# Mutating a helical minibinder against a thermonuclease family protein

The starting design was a 64-residue minibinder with three helices, the first two of which lay against a thermonuclease family protein from Alphaproteobacteria. All structures here were generated by a model, and all effects on binding were predicted from them rather than measured.

The target, possibly one domain of the full protein: MLETTLTGKCYVVDGDTIRIGKVSLRLAGIDAPELEHPWGKKAKWELVKLCKGQVITAEIEPEMSYDRVVATCYLPDGRDLSAEMVRIGLALDWPKFSGGKYSHLEPEGVRKKHWKAAARQRGHMHVFNK

The starting binder: QRRRLKVQAMNLFVHLLQQLSDPPARREATREYRRLLREAEKSGDLEAFLQDVRDMYERFARRQ

Predicted starting complex, target first:
């Protein structure tokens, strides 16, 4: 039986999406600002800096987010990319999908900074709950 | 177990995506996988889902 793990260098699409080889991966449990919205390019760039020159290990969940495979992605030193994006204040924990896993990492004021993403969680949570 | 069957199906899907060199084929396979997953979520029949994914895998892989 094949394991649901993908390892390789990545291409960063935006603040919560990477590609390893031919597979597009959504970073599990978080929500980053859209690329065309405030902070979106910054979030993408910071994720690029985290991943530059690094081999990423993606542990793939048996779930889809729209057209993306969902994965918990790790740096070689074991750090969770989702956790790092939340810690630096450029993504929000998404409790519906993470179980609150990253909430304690959120910097003070981050939900006001990313109010569109916080509002999306409320709307998208209703849709996902149907 | 239900999670185990979904894991097996996802493994096949990911493996298929790695084999498909043509971007439109990957998009088509992704749309089909999403459709099958939605059907399985409604029916609750994950054994049928896994078989449907196996059949999908063979159809798309054969085009390569």
């Amino acid at each position: 039986m094949l394991e649901t793990t993908l390892t390789g260098k990545c291409y960063v699409v935006d603040g919560d999406t990477i590609r390893i080889g031919k597979v597009s991966l959504r970073l599990a449990g978080i929500d980053a600002p859209e690329l065309e919205h405030p902070w979106g390019k910054k979030a993408k760039w910071e994720l690029v800096k985290l991943c530059k020159g690094q081999v990423i290990t993606a542990e793939i969940e048996p779930e889809m987010s729209y057209d993306r495979v969902v994965a918990t992605c790790y740096l070689p030193d074991g750090r969770d990319l989702s956790a790092e994006m939340v810690r630096i204040g450029l993504a929000l924990d998404w409790p519906k999908f993470s179980g609150g896993k990253y909430s304690h990492l959120e910097p003070e004021g981050v939900r006001k900074k990313h109010w569109k993403a916080a509002a999306r969680q409320r709307g998208h949570m209703h849709v996902f709950n149907k | 177990q239900r999670r185990r069957l979904k894991v097996q199906a996802m493994n096949l899907f990911v493996h298929l995506l790695q084999q498909l060199s043509d971007p439109p084929a990957r998009r088509e396979a992704t749309r089909e996988y999403r459709r099958l997953l939605r059907e399985a979520e409604k029916s609750g029949d994950l054994e049928a889902f896994l078989q449907d994914v196996r059949d999908m895998y063979e159809r798309f892989a054969r085009r390569q």

Along binder helix 1, Arg3, Lys6 and Val7 gathered around target Pro62, while Met10 lay across target Ile60, Pro62, Met64 and Val69. Binder Asn11 hydrogen-bonded to target Thr4, Val14 met target Ile60, Leu17 rested on target Val23, and Gln18 made a backbone hydrogen bond with target Lys22. From helix 2, Tyr33, Arg34 and Leu37 touched target Met64, and Thr30 sat against target Asp67.

Each round mutated the best design so far, called the reference, and was judged against it.

## Helix 1 and the edges of the interface

When Asn11Leu/Leu17Ala was modeled in round 1, the complex was strongly destabilized relative to the starting design. The variant could not be placed reliably on the target, so its contacts were unknown. Leucine cannot make asparagine's side-chain hydrogen bond to target Thr4, and alanine offers target Val23 much less surface than leucine. Either loss might have mattered, and the pair was dropped.

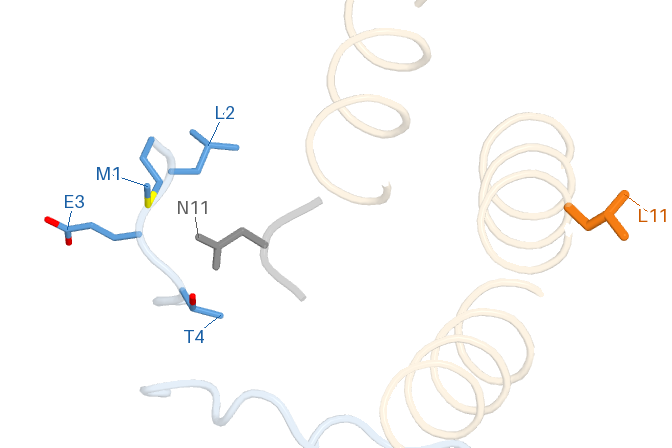
Asn11Leu, overlaid on the earlier pose near target Met1, Leu2, Glu3 and Thr4, with the old side chain gray, the new one orange and target residues blue. Dashes in these pictures mark polar contacts in a single prediction; only those that persist from model to model count as bonds in the text.

In round 2, variant Arg4Glu/Glu58Ala was predicted to be affinity-enhancing and became the reference. Binder position 4 only grazed target Met1 before and after, and position 58, on helix 3, had no lasting contact in either form. Elsewhere, binder Glu41 no longer sat close to the like-charged target Glu63. That may have eased some repulsion, but the mutated residues' own contacts did not explain the gain, and neither mutation could be credited alone.

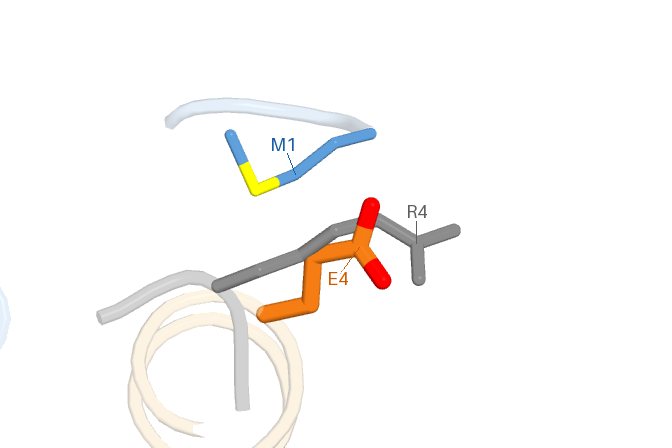
Arg4Glu on the binder, shown with target Met1.

Introducing Glu4Met/Glu41Gln in round 3 was predicted to leave binding about the same. Binder Met4 settled against target Met1, which glutamate had only brushed, while position 41 on helix 2 still had no consistent partner. Extra nonpolar contact with the very end of the target chain apparently offered little, and the reference was kept.

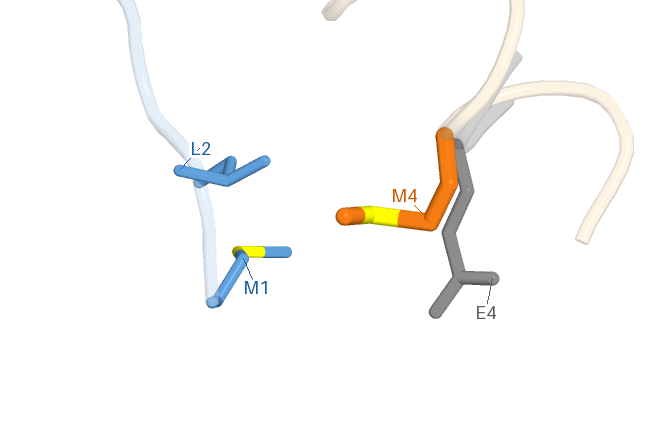
Glu4Met on the binder, beside target Met1 and Leu2.

Round 4 set Gln18His against the reference, and predicted binding was far weaker. Binder Gln18 had made a backbone hydrogen bond with target Lys22, whereas histidine leaned on target Leu6 instead. The unfavorable approach of binder Glu41 to target Glu63 also returned. Histidine can form hydrogen bonds, but its rigid ring probably could not match the geometry of glutamine's flexible amide. Gln18 stayed.

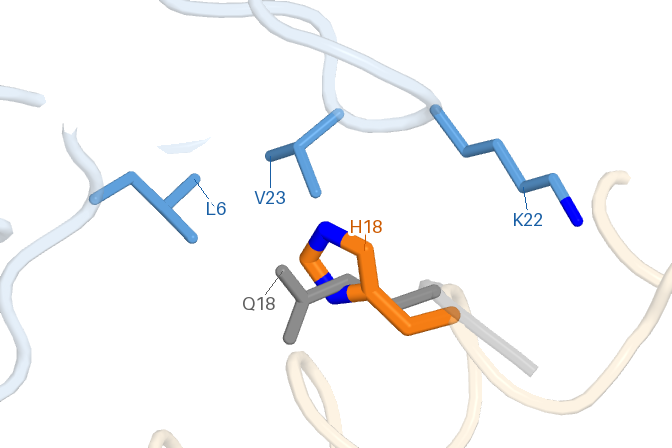
Gln18His on the binder, with target Leu6, Lys22 and Val23.

When Asn11Val was modeled in round 5, the complex was stabilized. In the reference, binder Asn11 had touched target Thr4 and hydrogen-bonded to it. Valine gave up that bond but nestled among target Leu2, Thr4 and Ile60. Binder Val14 also gained contact with target Val23 and Val69, and Gln18 rearranged its hydrogen bond, now directed to the backbone of target Lys22.

A compact hydrophobic side chain seemed to suit this largely nonpolar patch better than an amide, which must shed water to enter it. Arg4Glu/Asn11Val/Glu58Ala became the reference.

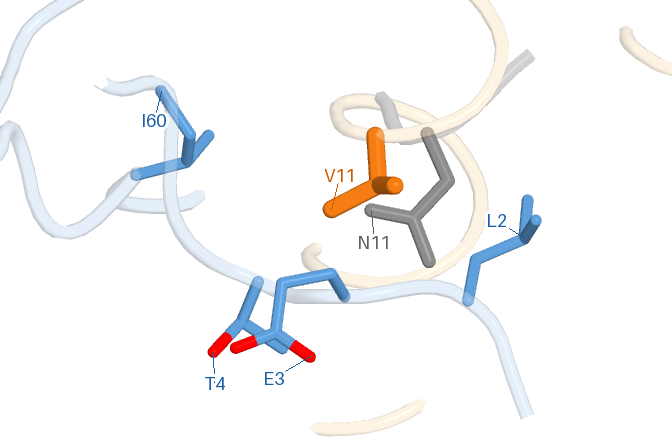
Asn11Val on the binder, among target Leu2, Glu3, Thr4 and Ile60.

## The start of helix 2

In round 6, variant Ala25Leu was computed to be sharply affinity-lowering and was discarded. Binder Ala25 had no regular contact with the target, and the variant gave no trustworthy bound structure, so contacts could not explain the result. A larger side chain might have disturbed how the binder's own helices fitted together.

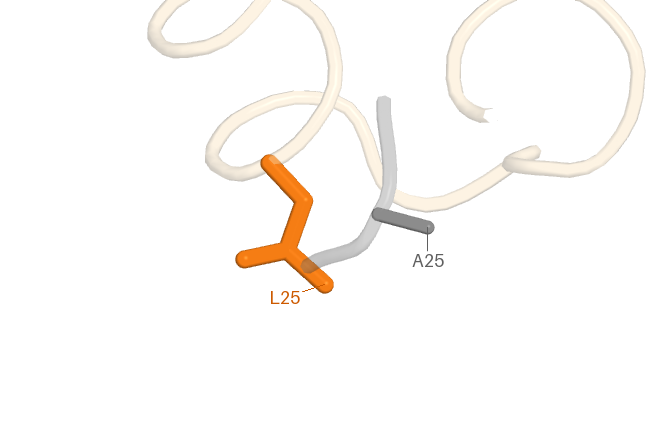
Ala25Leu overlaid on the earlier pose, with no target residue near enough to be drawn.

## Helix 1 over the target's strands and Pro62

Introducing Val7Arg in round 7 was predicted to lower binding. Binder Val7 had rested on target Pro62, but arginine lay against target Thr4, and binder Val11 lost its contact with target Ile60. The long, charged side chain plausibly gave up a good nonpolar match with the proline ring while crowding its neighbor one helical turn away. Valine was retained.

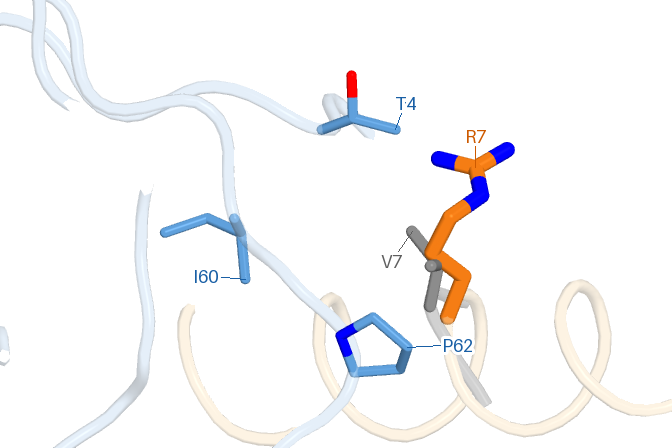
Val7Arg on the binder, with target Thr4, Ile60 and Pro62.

Round 8 compared Val7Arg/Met10Leu with the reference, and computed binding was much weaker. Binder position 7 again traded target Pro62 for Thr4. Binder Met10 had spanned target Ile60, Pro62, Glu63, Met64 and Val69, and leucine fell short of Glu63 and Met64. Although binder Val14 picked up target Ile60, binder Val11, Leu12 and Phe13 lost target Ile60, Leu2 and Val69, respectively. The rejected pair fared worse than Val7Arg alone, suggesting an added cost from the leucine.

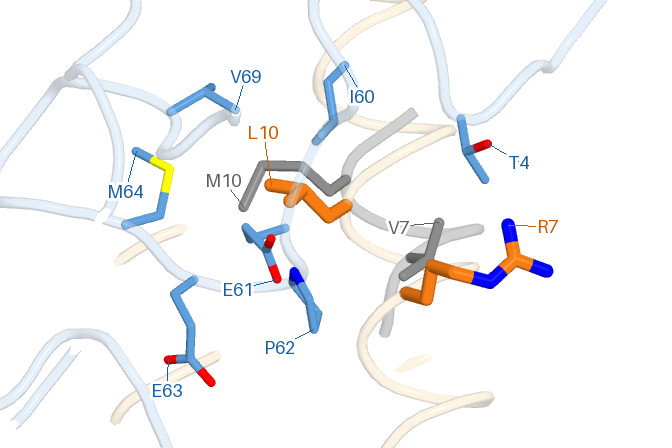
Val7Arg/Met10Leu on the binder, with target Thr4, Ile60 through Met64, and Val69.

When Leu17Ala was modeled by itself in round 9, the complex was severely destabilized, and no dependable placement emerged. Binder Leu17 had covered target Val23, and a lone methyl group probably could not supply that hydrophobic contact. Leu17 was kept. Since this mutation could have accounted for the outcome of round 1, the effect of Asn11Leu remained unknown.

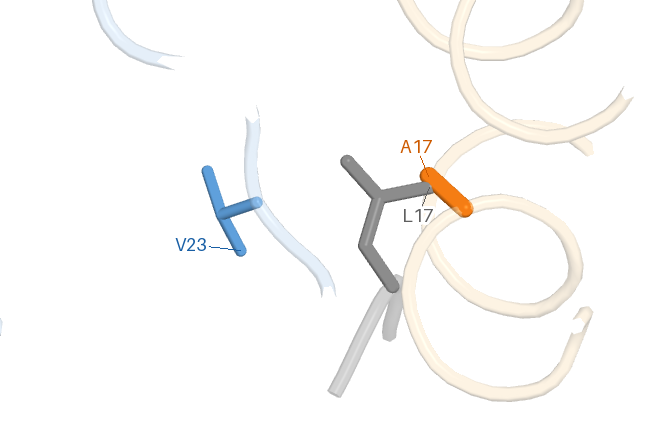
Leu17Ala overlaid on the earlier pose, next to target Val23.

In round 10, variant Met10Leu was predicted to be strongly affinity-lowering on its own and was set aside. Leucine kept target Ile60, Pro62 and Val69 and added Glu61, but lost Glu63 and Met64. Nearby, binder Val11, Phe13 and Val14 parted from target Ile60, Val69 and Val23, respectively. The two side chains are similar in size, so shape was the likely cause: unbranched methionine can extend along a surface that shorter, forked leucine cannot follow.

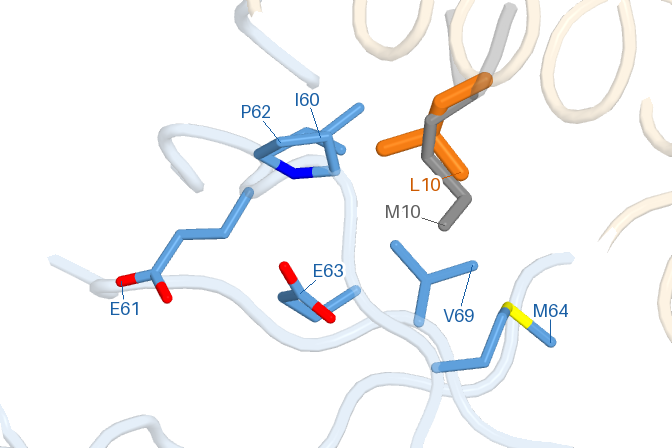
Met10Leu on the binder, with target Ile60 through Met64 and Val69.

Introducing Val14Ile in round 11 lowered predicted binding. Isoleucine preserved valine's contacts with target Val23 and Val69 and also reached Ile60. However, binder Val11 lost target Ile60, and binder Phe13 lost target Val69. One extra carbon seemed to win a contact at its neighbors' expense, a reason to inspect the whole patch after any enlargement. Val14 remained.

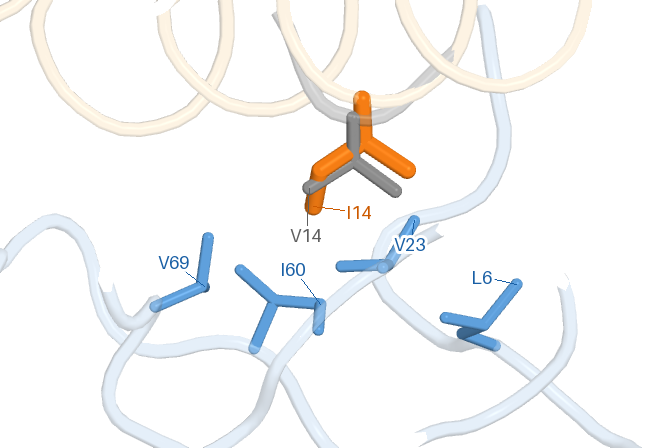
Val14Ile on the binder, among target Leu6, Val23, Ile60 and Val69.

Round 12 weighed Lys6Met/Met10Leu against the reference, and modeled binding was far weaker. Binder Met6 only skimmed target Pro62, where lysine had made fuller contact. Binder Leu10 held target Ile60, Pro62 and, this time, Met64, but missed Glu63 and Val69, again apparently unable to cover methionine's whole footprint. Binder Val11, Val14 and Arg34 lost target Ile60, Val23 and Met64, respectively. A new salt bridge from binder Arg3 to target Glu61 did not rescue the pair, which was dropped.

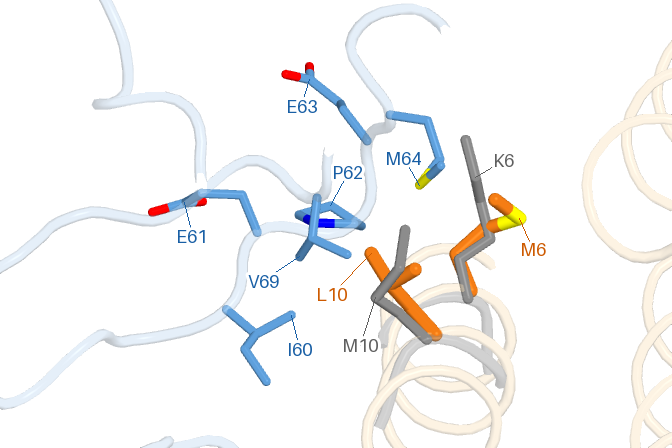
Lys6Met/Met10Leu on the binder, with target Ile60 through Met64 and Val69.

When Met10Trp was modeled in round 13, the complex was greatly destabilized. The binder had no well-defined position on the target, leaving no new contacts to examine. Tryptophan's broad, rigid ring was presumably too bulky for the space methionine had occupied between target Ile60, Met64 and Val69. Met10 stayed in place.

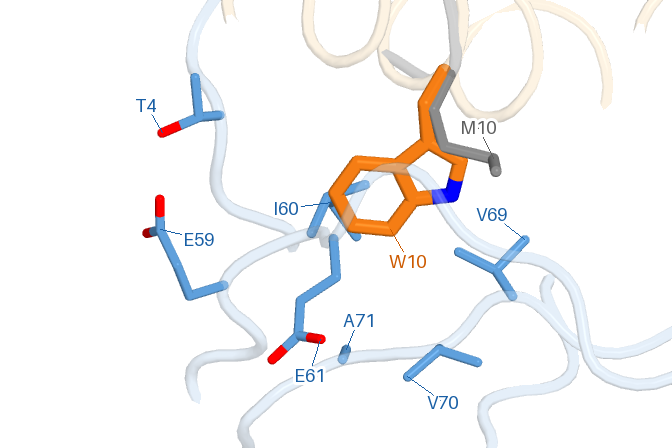
Met10Trp overlaid on the earlier pose, near target residues including Thr4, Ile60, Glu61 and Val69.

## Around target Pro62, Met64 and Asp67

In round 14, variant Leu37Ile/Ala61Met was computed to be markedly affinity-lowering and was not kept. Binder Leu37, on helix 2, had only brushed target Met64, and binder Ala61, on helix 3, had no stable contact. With the variant's placement uncertain, contacts explained little. Either mutation might have altered the binder's internal packing.

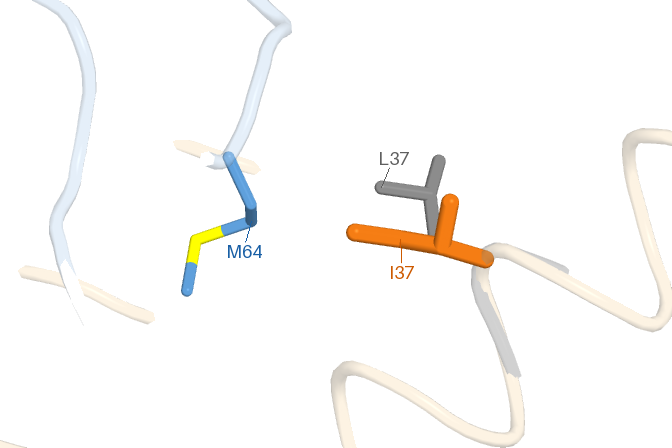
Leu37Ile overlaid on the earlier pose, beside target Met64.

Introducing Thr30Asp in round 15 was predicted to lower binding steeply. Binder Thr30 had lain against target Asp67, so the mutation would have put one negative charge beside another. Repulsion was a reasonable inference, though no reliable bound structure was available to support it. The neutral threonine was retained.

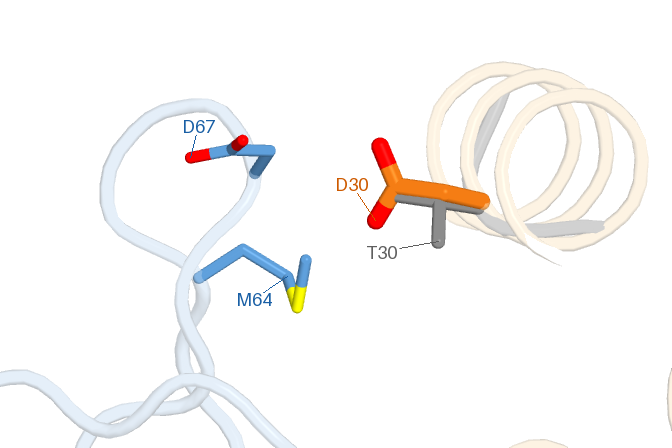
Thr30Asp overlaid on the earlier pose, with target Met64 and Asp67.

Round 16 matched Lys6Met against the reference, and predicted binding was roughly equivalent. Both side chains rested on target Pro62, suggesting that lysine's hydrocarbon stem mattered more here than its charged tip. This also fitted Met10Leu being the main liability in round 12. The reference did not change.

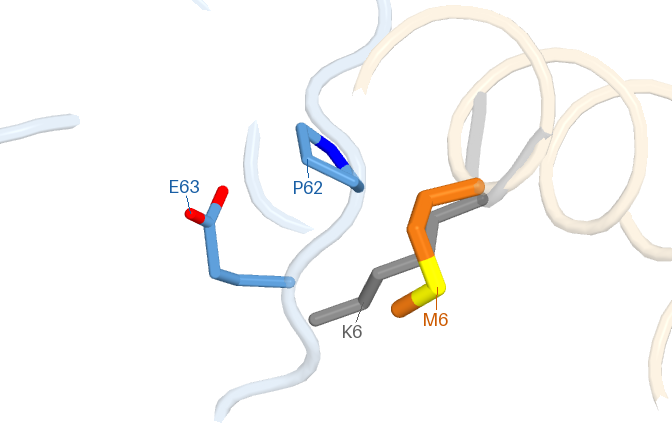
Lys6Met on the binder, with target Pro62 and Glu63.

When Lys6Met/Leu37Ile was modeled in round 17, the complex was heavily destabilized, and the pair was rejected. Binder Met6 kept target Pro62 and added Met64. Binder Ile37 grazed target Tyr66 as well as Met64, while binder Arg34 lost its contact with target Met64.

Because Lys6Met alone had been neutral, suspicion fell on Leu37Ile, also present in round 14. Isoleucine branches next to the backbone and may have shifted helix 2, but that mutation was never tested alone.

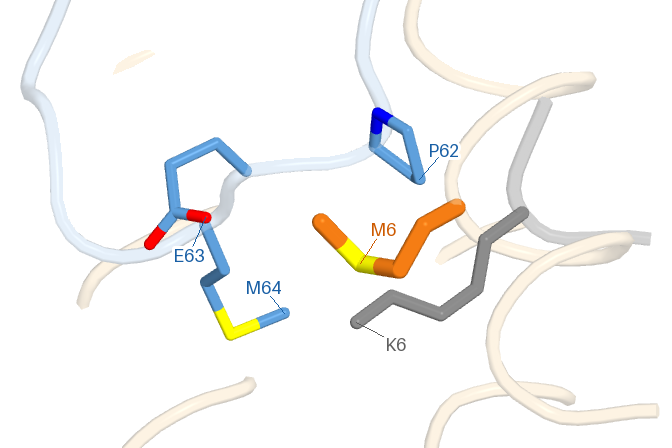
Lys6Met in the Lys6Met/Leu37Ile variant, with target Pro62, Glu63 and Met64.

## The interface as a whole

The best design overall was Arg4Glu/Asn11Val/Glu58Ala, from round 5. It was predicted to bind better than the starting design, and its interface was modeled with confidence.

Its sequence: QRRELKVQAMVLFVHLLQQLSDPPARREATREYRRLLREAEKSGDLEAFLQDVRDMYARFARRQ

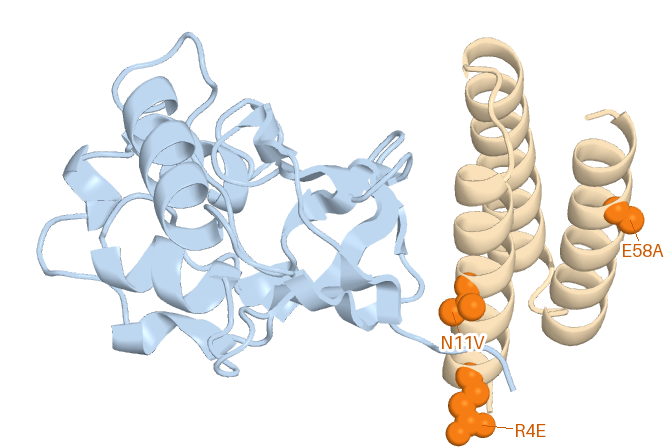
The final complex, with the target pale blue, the binder pale orange and the side chains changed by Arg4Glu/Asn11Val/Glu58Ala as orange spheres.

The predictions favored a closely fitted hydrophobic face on binder helix 1. At its center was a flexible methionine at position 10, stretching from target Ile60 to Met64 and Val69. Compact valines suited position 7 against target Pro62, position 11 against target Leu2, Thr4 and Ile60, and position 14 against target Val23 and Val69. Farther along, the models preferred leucine at 17 to cover target Val23 and glutamine at 18 to bond with the backbone of target Lys22.

On helix 2, the favored design kept a neutral Thr30 beside target Asp67, with Tyr33 and Arg34 against target Met64. Binder positions 4 and 6 appeared more tolerant, and Arg4Glu/Glu58Ala was supported only as a pair.

The predictions argued against branching or bulk at binder position 10, arginine at 7, enlargement at 14 or 25, truncation at 17, histidine at 18, a negative charge at 30 and, less certainly, isoleucine at 37. New contacts were a poor trade when neighboring binder residues lost theirs.